How does a binder cover exposed hydrophobic side chains while satisfying the charges and backbone groups that lie among them? That is the problem posed by this site on a bacterial isochorismatase-like domain-containing protein, and our binder is a nanobody.

The target sequence: MTPANAAIVLVDHQPGVLAMASSLPAKTITTNTAVLAKLGEELGIPLVITSTRENLDFLGTNFVEIQKAAPKAYASRIKRAGTLNAFDDKAFVSAVKNTGRPNLIMAGLITDVCLFHSVSSAIKAGYKVYVVADASGSTTTLADAVTYDRMRDMGAIITTTFGVLFELYPNLAIPAGQKAEGIASGAFAQ

The starting nanobody: QVQLVESGGGLVQAGGSLRLSCAASGSTFRLILMGWYRQAPGKQRELVAAIFSSGKTLYADSVKGRFTISRGNAKNTVYLQMNSLSVEDTAVYYCAAVEFEIDLRRGKMTFTIYWGQGTQVTVSS

Here is the predicted structure of the unmutated complex.
């Protein structure tokens, strides 16, 4: 995948959903999700953000790290009323289609529920899917491991935040690579 | 069905403390969180604090540092320790429990909120 042929899709990164995701430290998930959001907002990779059931105050909207990292994409987020599979929401499907990108970099909460079903549908729709494991999570590490195996069997590539960042921007000597390195350095300082 | 029984409300002077408790009974195995909401006269009911089955907690900004939610040994009881109370904390406090289900037929997530009867907290100046 390249900066010209990929889009970023963030599924249900909300405080109440994160509180159910014990498989990784919450700080790991929020820091890495912010890196992905910054790649979209600051480096121009199309970024689709979605949330579920924002009317439930114990879930909240997308957590503050996303709001700060990608204010434009956050303002345009797809607020789903309760569809478990994001691809069952017509506005979400349209937003992903409108990126015009055949490669999807996907992360979400929780891994074996909304993320799994969304990844499954994306593959069936003909997208090449890269799943960012350290910006995702579920109730247990076993749930993550089993689900990532299933996603790989379906043709997804399981990767990491920094794996994505440096695959997209391998040349750190040019301005885009220097900006990507700056985003990574900021995440290390946390 | 889940039934919630609150206790521990009352009258307290500003700067004082109260501890609320809530016990859940019935079919509690699908509960993903328990928590506390409050409703002051003429205002909408607002989330105060929640504790998830994972042990993670959420607090309203207005109560952070003053209120602490915790779970009892039986895990079907939650407590709200309220310190440094002010007149703005005067409200009816409701225990809440949230049940989570996946509706496979519709492909949707369903959240059901159960409410306690409410307990009055009054903070005098």
């Amino acid at each position: 995948m390249t900066p010209a042929n990929a889009a970023i899709v963030l599924v249900d990164h909300q405080p109440g959903v994160l509180a159910m995701a014990s498989s990784l430290p919450a700080k790991t998930i929020t820091t890495n999700t912010a890196v992905l959001a910054k790649l979209g907002e600051e480096l121009g990779i199309p970024l689709v953000i979605t949330s579920t059931r924002e009317n439930l105050d114990f879930l909240g909207t997308n957590f503050v790290e996303i709001q700060k990292a990608a204010p434009k994409a956050y303002a345009s987020r797809i607020k789903r009323a309760g569809t478990l599979n994001a691809f069952d929401d017509k506005a979400f499907v349209s937003a992903v289609k409108n990126t015009g990108r055949p490669n999807l970099i996907m992360a979400g909460l929780i891994t074996d529920v909304c993320l799994f079903h969304s990844v499954s549908s994306a593959i069936k729709a003909g997208y090449k899917v890269y799943v960012v494991a350290d910006a995702s999570g579920s109730t247990t590490t076993l749930a993550d491991a089993v689900t990532y195996d299933r996603m790989r069997d379906m043709g997804a590539i399981i990767t990491t935040t920094f794996g994505v960042l440096f695959e997209l921007y391998p040349n750190l000597a040019i301005p885009a690579g220097q900006k990507a390195e700056g985003i990574a350095s900021g995440a290390f300082a946390q | 069905q889940v039934q919630l029984v609150e206790s521990g409300g009352g009258l307290v002077q500003a700067g004082g403390s109260l501890r609320l408790s809530c016990a859940a009974s019935g079919s509690t195995f699908r509960l993903i969180l328990m928590g506390w909401y409050r409703q002051a006269p003429g205002k909408q009911r607002e989330l105060v604090a929640a504790i998830f089955s994972s042990g993670k907690t959420l607090y309203a900004d207005s109560v952070k540092g003053r209120f602490t939610i915790s779970r009892g040994n039986a895990k079907n009881t939650v407590y709200l320790q309220m310190n440094s109370l002010s007149v703005e904390d005067t409200a009816v406090y409701y225990c809440a429990a949230v049940e989570f289900e996946i509706d496979l037929r519709r492909g949707k997530m369903t959240f059901t909120i159960y409410w306690g009867q409410g307990t009055q907290v009054t903070v005098s100046s």

Every structure and binding verdict here comes from computation, not experiment. Numbering runs sequentially along each chain, not by an antibody scheme, and residues are the nanobody's unless called the target's. Each variant is built on and compared with the template, the best design so far.

## Three changes in CDR2

Ser54 hydrogen-bonds to the backbone of target Ala19, Lys56 rests on that alanine, and Leu58 meets target Phe58. What happens with Ser54 to Arg, Lys56 to Ile and Leu58 to Asp?

The variant scores far below the template and cannot be placed reliably on the target. A bulky arginine or a carboxylate beside a phenyl ring could be responsible, but we cannot separate the substitutions.

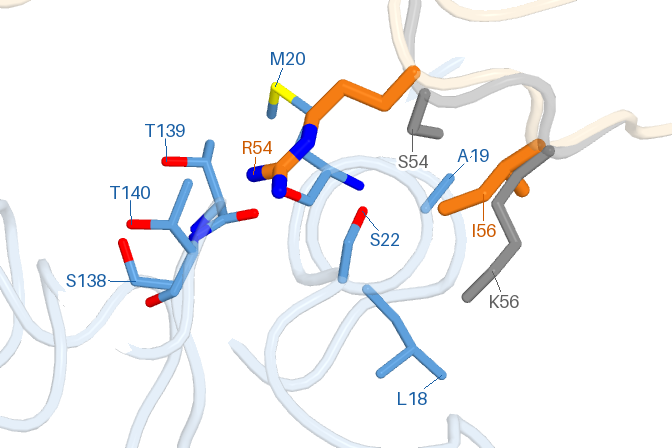
Ser54 to Arg and Lys56 to Ile, overlaid on the earlier pose near target Ala19, with old side chains gray, new ones orange and target residues blue. Throughout, dashed lines are the polar contacts of just the one model drawn; only those that persist from model to model count as bonds in the text.

## A methyl group at 54

What about Ser54 to Thr alone, adding a methyl beside the hydroxyl that bonds to target Ala19?

This is predicted to stabilize the complex and becomes the template. Threonine keeps the hydrogen bond and also touches target Met20, so the gain probably comes from extra nonpolar contact.

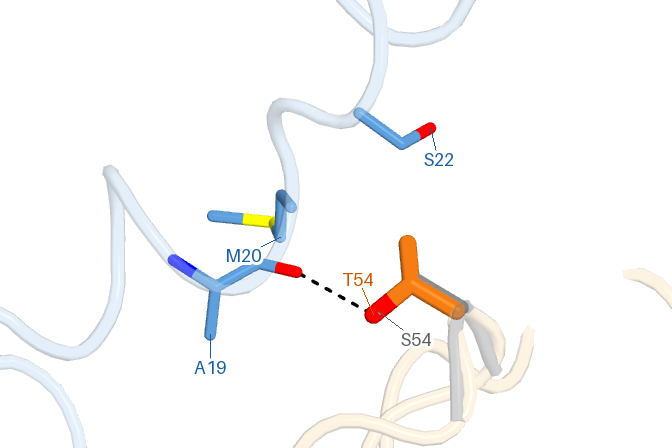
Ser54 to Thr beside target Ala19 and Met20.

## Positions 54, 109 and 113

Thr54 now spans target Ala19 and Met20, Met109 nestles against target Thr52, Leu84 and Cys114, and Ile113 grazes target Phe58. How do Thr54 to Met, Met109 to Asn and Ile113 to Lys fare?

They are expected to hurt badly. Lys113 gains a salt bridge to target Asp57 and Asn109 a hydrogen bond to target Arg53, but the packing at 109 and the hydrogen bond at 54 disappear. The new polar contacts apparently cannot repay those losses.

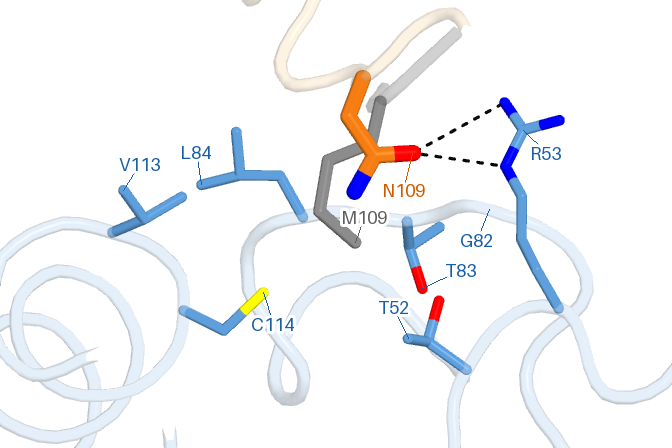
Met109 to Asn among target Thr52, Arg53, Leu84 and Cys114.

## A side chain at 107

Gly107 in CDR3 forms a backbone-to-backbone hydrogen bond with target Leu84. What does Gly107 to Arg do?

It scores level with the template and is not kept. The backbone bond survives, and arginine adds a salt bridge to target Asp88. Perhaps the cost of shedding water and fixing a flexible side chain cancels the attraction.

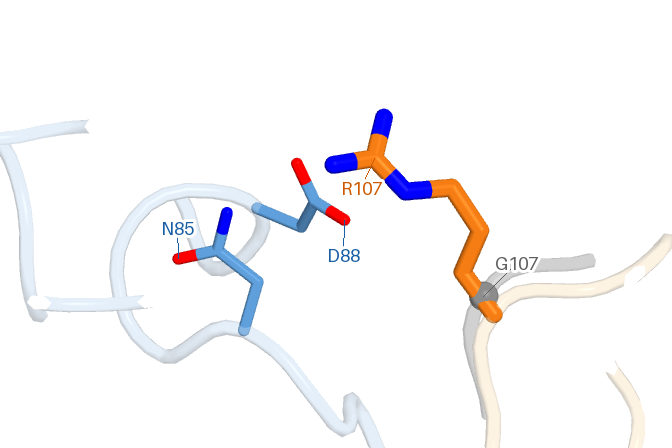
Gly107 to Arg near target Asn85 and Asp88.

## An amide at 111

Phe111 lies against target Arg53, Leu56, Phe58 and Leu59. How does this mixed patch receive Phe111 to Asn?

The substitution is predicted to destabilize the complex. Asn111 hydrogen-bonds to target Arg53 but no longer reaches target Leu59, and Met109 trades its backbone bond to that arginine for packing. A small amide likely covers the patch too poorly.

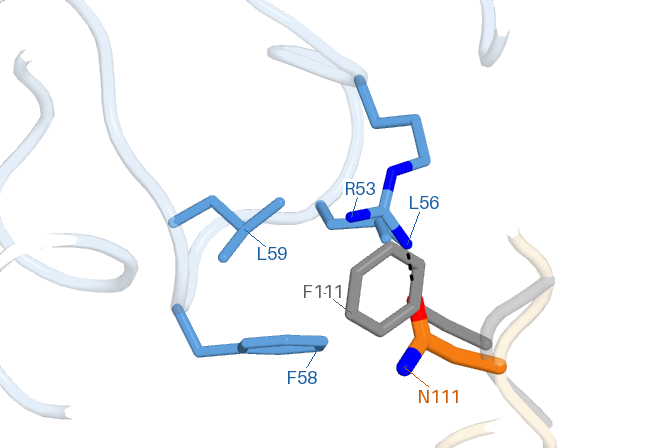
Phe111 to Asn against target Arg53, Leu56, Phe58 and Leu59.

## An isomer at 33

Leu33 in CDR1 touches target Phe58. Does Leu33 to Ile, which moves a branch, make a difference?

It does: the variant scores far below the template. Ile33 still meets the ring, but Ile32 loses target Met20 and framework Tyr37 loses its hydrogen bond to target Asp57. Branching next to the backbone may shift how this whole face sits.

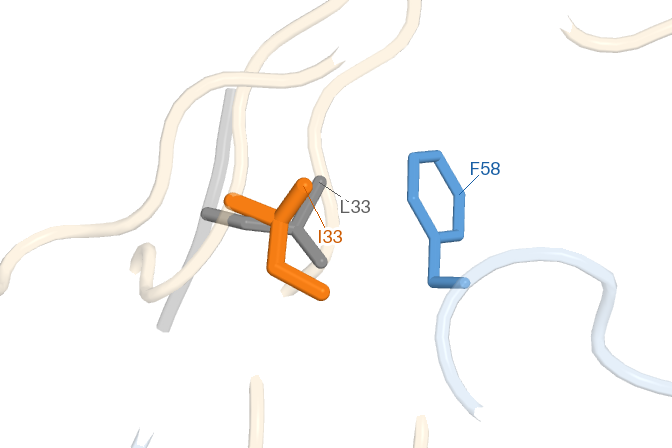
Leu33 to Ile beside target Phe58.

## A phenol at 32

Next door, Ile32 leans on target Met20. What would you expect from Ile32 to Tyr?

It is expected to help, and we carry it forward. Tyr32 covers target Met20, Phe58 and Leu59 and hydrogen-bonds to the backbone of target Gly16. Meanwhile, Leu47 picks up contact with target Phe58 as Leu58 loses it. A ring with a polar tip seems suited to a hydrophobic surface edged by backbone.

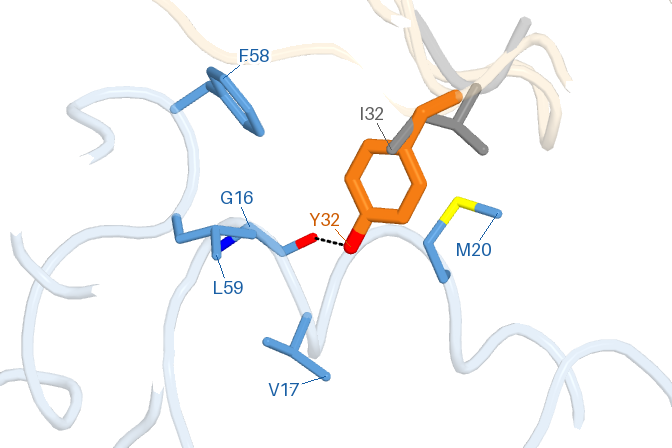
Ile32 to Tyr among target Gly16, Met20, Phe58 and Leu59.

## Positions 32, 54 and 104

Tyr32 bonds to target Gly16 and Thr54 to target Ala19, while Leu104 has no lasting partner. Where do Tyr32 to Phe, Thr54 to Ser and Leu104 to Phe take us?

The result scores far below the template. Phe32 lets go of target Gly16 and Leu59, and positions 52 and 54 lose target Met20, although Phe100 gains it. Phe104 remains unengaged, so suspicion falls on the other two substitutions.

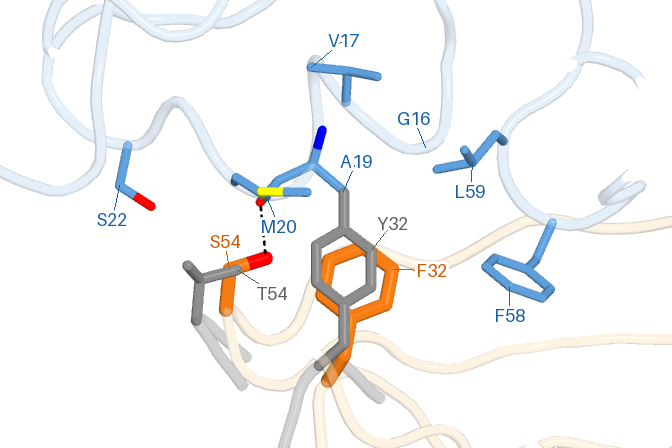
Tyr32 to Phe and Thr54 to Ser near target Gly16, Ala19 and Met20.

## Positions 54, 107 and 108

Thr54 touches target Met20, Gly107 pairs with target Leu84, and Lys108 rests on target Gly82. What comes of Thr54 to Ser, Gly107 to Arg and Lys108 to Leu?

Predicted stability is essentially unchanged, and the template stays. Ser54 gives up the methionine contact, Arg107 bridges to target Asp88, and Leu108 meets target Thr83. Gains and losses may be balancing.

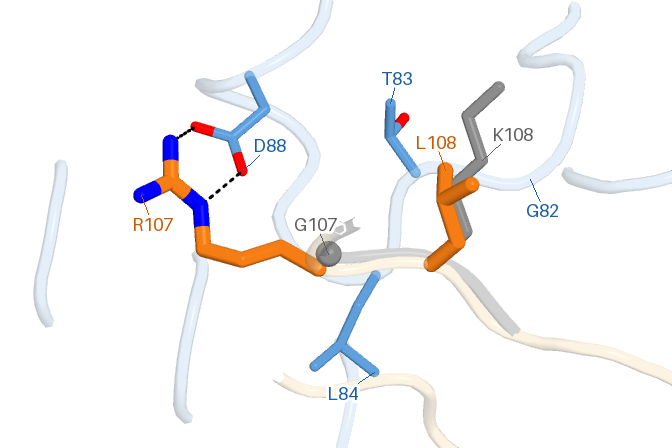
Gly107 to Arg and Lys108 to Leu near target Gly82, Thr83 and Asp88.

## Positions 53, 98 and 107

Ser53 skims target Met20, Val98 contacts target Phe58, and Gly107 bonds to target Leu84. How about Ser53 to Tyr, Val98 to Lys and Gly107 to Asn?

Together they are predicted to destabilize the complex severely, leaving no dependable model of it. Forcing lysine's charge against the phenyl ring is a plausible cause, though untested alone.

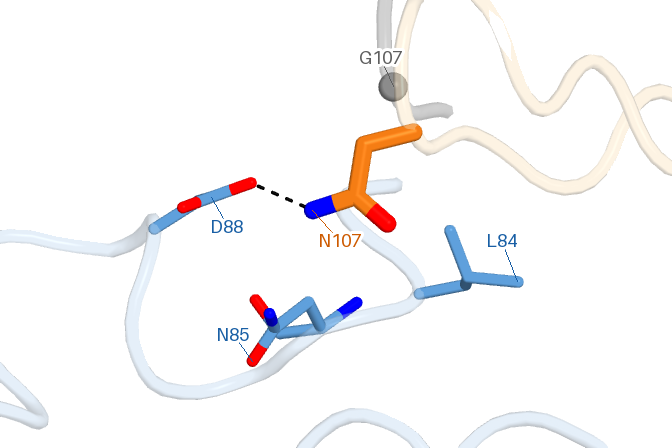
Gly107 to Asn near target Leu84, Asn85 and Asp88.

## Positions 32, 54 and 108

Tyr32 and Thr54 share target Met20, and Lys108 sits on target Gly82. What if Tyr32 to Phe and Thr54 to Ser come with Lys108 to Glu?

This is expected to hurt greatly. Glu108 keeps its neighbor, but the bond to target Gly16 vanishes, positions 52 and 54 leave target Met20, and Ile102 leaves target Leu84. Since Ser54 is tolerated in a variant retaining Tyr32, the missing tyrosine hydroxyl is the leading suspect.

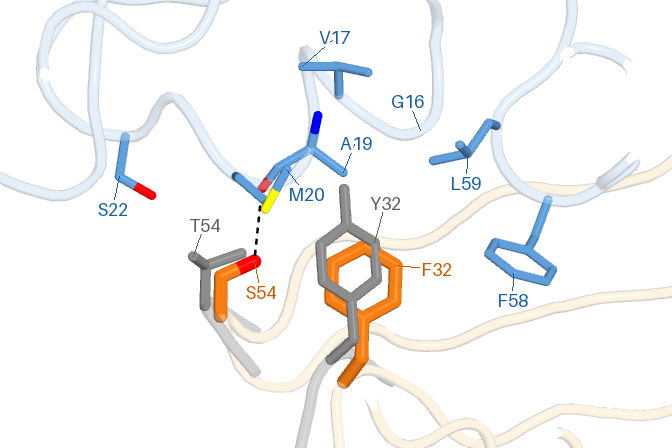
Tyr32 to Phe and Thr54 to Ser around target Gly16, Met20 and Phe58.

## Positions 58, 107 and 111

Leu58 now only brushes target Phe58, Gly107 pairs with target Leu84, and Phe111 covers target Leu56, Phe58 and Leu59. What follows from Leu58 to Met, Gly107 to Arg and Phe111 to Tyr?

The variant scores above the template and replaces it. Met58 reaches target Pro15 and Phe58, Arg107 bridges to target Asp88, and Tyr111 adds contact with target Arg53. Arg107 alone made no difference earlier, which hints that the added packing matters, but neither other substitution is isolated.

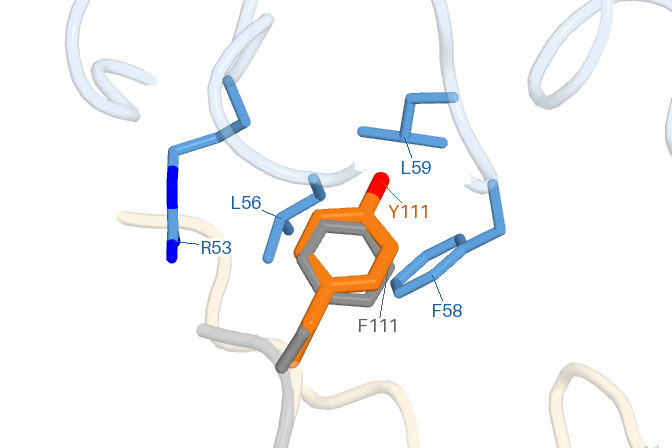
Phe111 to Tyr against target Arg53, Leu56, Phe58 and Leu59.

## A branched chain at 53

Ser53 hardly reaches target Met20. Does Ser53 to Ile alter the prediction?

The variant scores about even, so serine stays. Isoleucine does settle against the methionine, but with Tyr32, Phe52 and Thr54 already there, little may remain to gain.

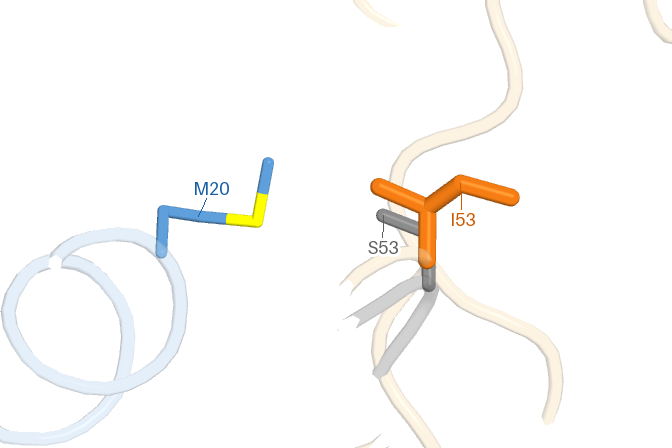
Ser53 to Ile beside target Met20.

## A charge at 111

Tyr111 spreads across target Arg53, Leu56, Phe58 and Leu59. How does Tyr111 to Arg compare?

It is predicted to destabilize the complex sharply, and no trustworthy arrangement emerges. The likely trouble is a positive charge on a hydrophobic patch, next to the target's own arginine.

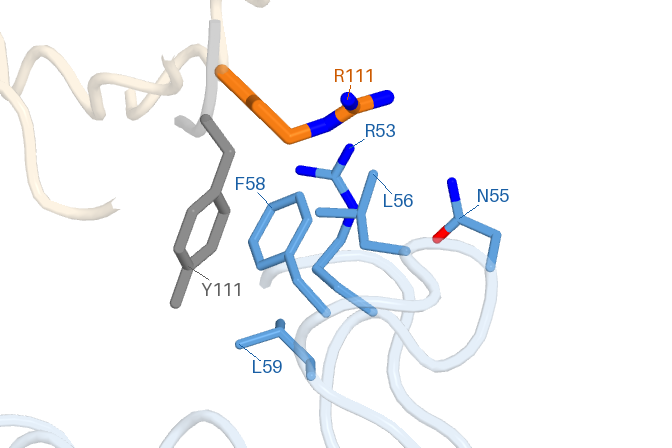
Tyr111 to Arg, overlaid on the earlier pose near target Arg53, Leu56 and Phe58.

## Positions 54, 58 and 102

Thr54 bonds to target Ala19, Met58 touches target Pro15 and Phe58, and Ile102 meets target Leu84 and Val113. What do Thr54 to Leu, Met58 to Asn and Ile102 to Met bring?

They are expected to hurt. Leu54 touches target Met20 and Thr139 but forfeits the hydrogen bond, Asn58 disengages, and Phe52 loses target Met20. Met102 keeps both partners, so the cost probably lies in CDR2.

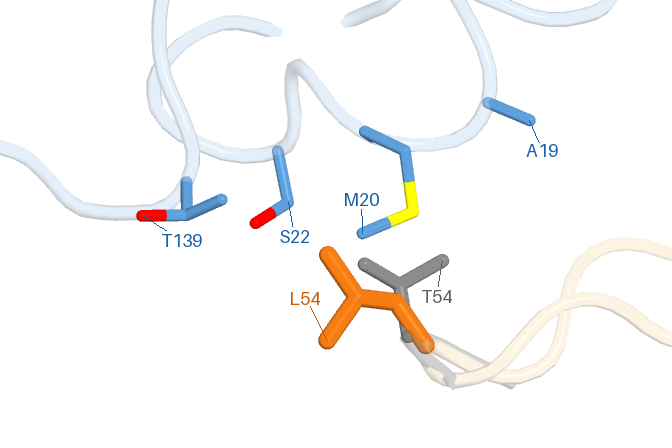
Thr54 to Leu near target Ala19, Met20 and Thr139.

## Positions 56, 111 and 113

Lys56 rests on target Ala19, while Tyr111 and Ile113 share target Phe58. What happens with Lys56 to Leu, Tyr111 to Leu and Ile113 to Tyr?

The variant scores far below the template. Leu56 adds target Leu18 and Ala26, and Tyr113 retains target Phe58, but Leu111 misses target Arg53 and Leu59. Tyr32, Leu47 and Phe52 also lose contacts. Removing the ring at 111 may again be the problem.

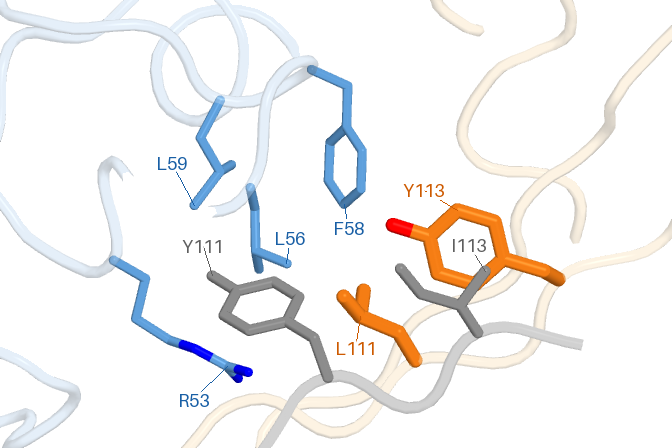
Tyr111 to Leu and Ile113 to Tyr near target Arg53, Phe58 and Leu59.

## Positions 53, 56 and 107

Ser53 grazes target Met20, Lys56 contacts target Ala19, and Arg107 bridges to target Asp88. How do Ser53 to Leu, Lys56 to Ser and Arg107 to Trp fare?

They score below the template. Leu53 meets target Met20, Ser56 bonds to the backbone of target Ala19, and Trp107 lies on target Leu84 and His117. The salt bridge goes, as does Ile102's contact with target Val113. These mixed changes do not clearly explain the decline.

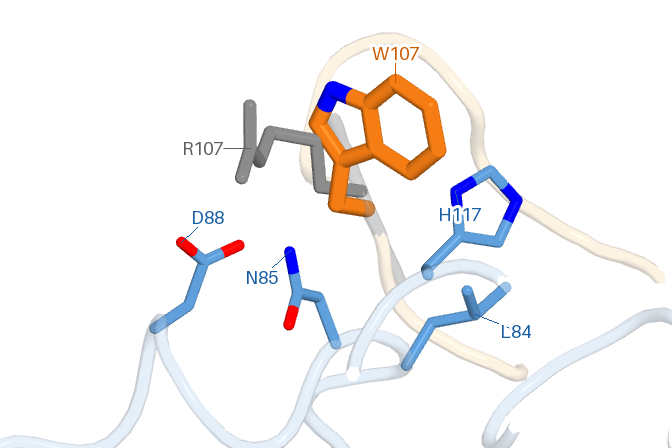
Arg107 to Trp near target Leu84, Asp88 and His117.

## What the target wants

The best design scores far above the start, carrying Ile32 to Tyr, Ser54 to Thr, Leu58 to Met, Gly107 to Arg and Phe111 to Tyr.

Its sequence: QVQLVESGGGLVQAGGSLRLSCAASGSTFRLYLMGWYRQAPGKQRELVAAIFSTGKTMYADSVKGRFTISRGNAKNTVYLQMNSLSVEDTAVYYCAAVEFEIDLRRRKMTYTIYWGQGTQVTVSS

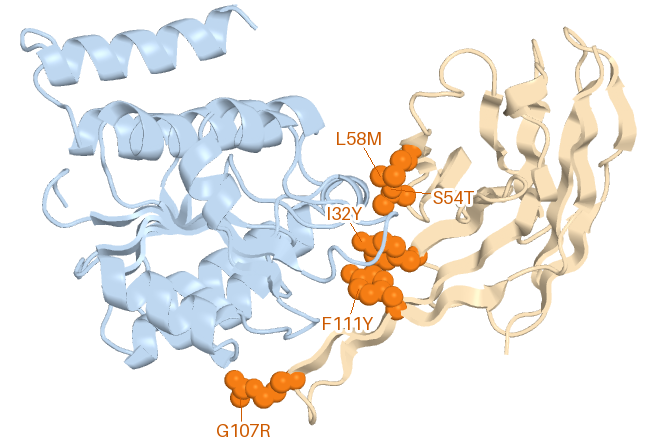
The final complex, with the target pale blue, the binder pale orange and the changed side chains as orange spheres.

The predictions favor a hydrophobic collar around target Phe58, built from Tyr32, Leu33, Leu47, Met58, Val98, Tyr111 and Ile113. Shape matters here: position 111 prefers an aromatic ring, and position 33 prefers leucine to its isomer. Nonpolar Ile102 and Met109 cover a second patch around target Leu84.

They also favor side chains that pack and hydrogen-bond at once, as Tyr32 and Thr54 do around target Met20 and Tyr37 does at target Asp57. The backbone at 107 and 109 pairs with target Leu84 and Gly82, whereas a salt bridge at 107 or extra packing at 53 adds little alone.

They argue against charges or small amides facing the hydrophobic patches, bulky residues at 54 and removing Tyr32's hydroxyl, although much of that evidence comes from combined substitutions.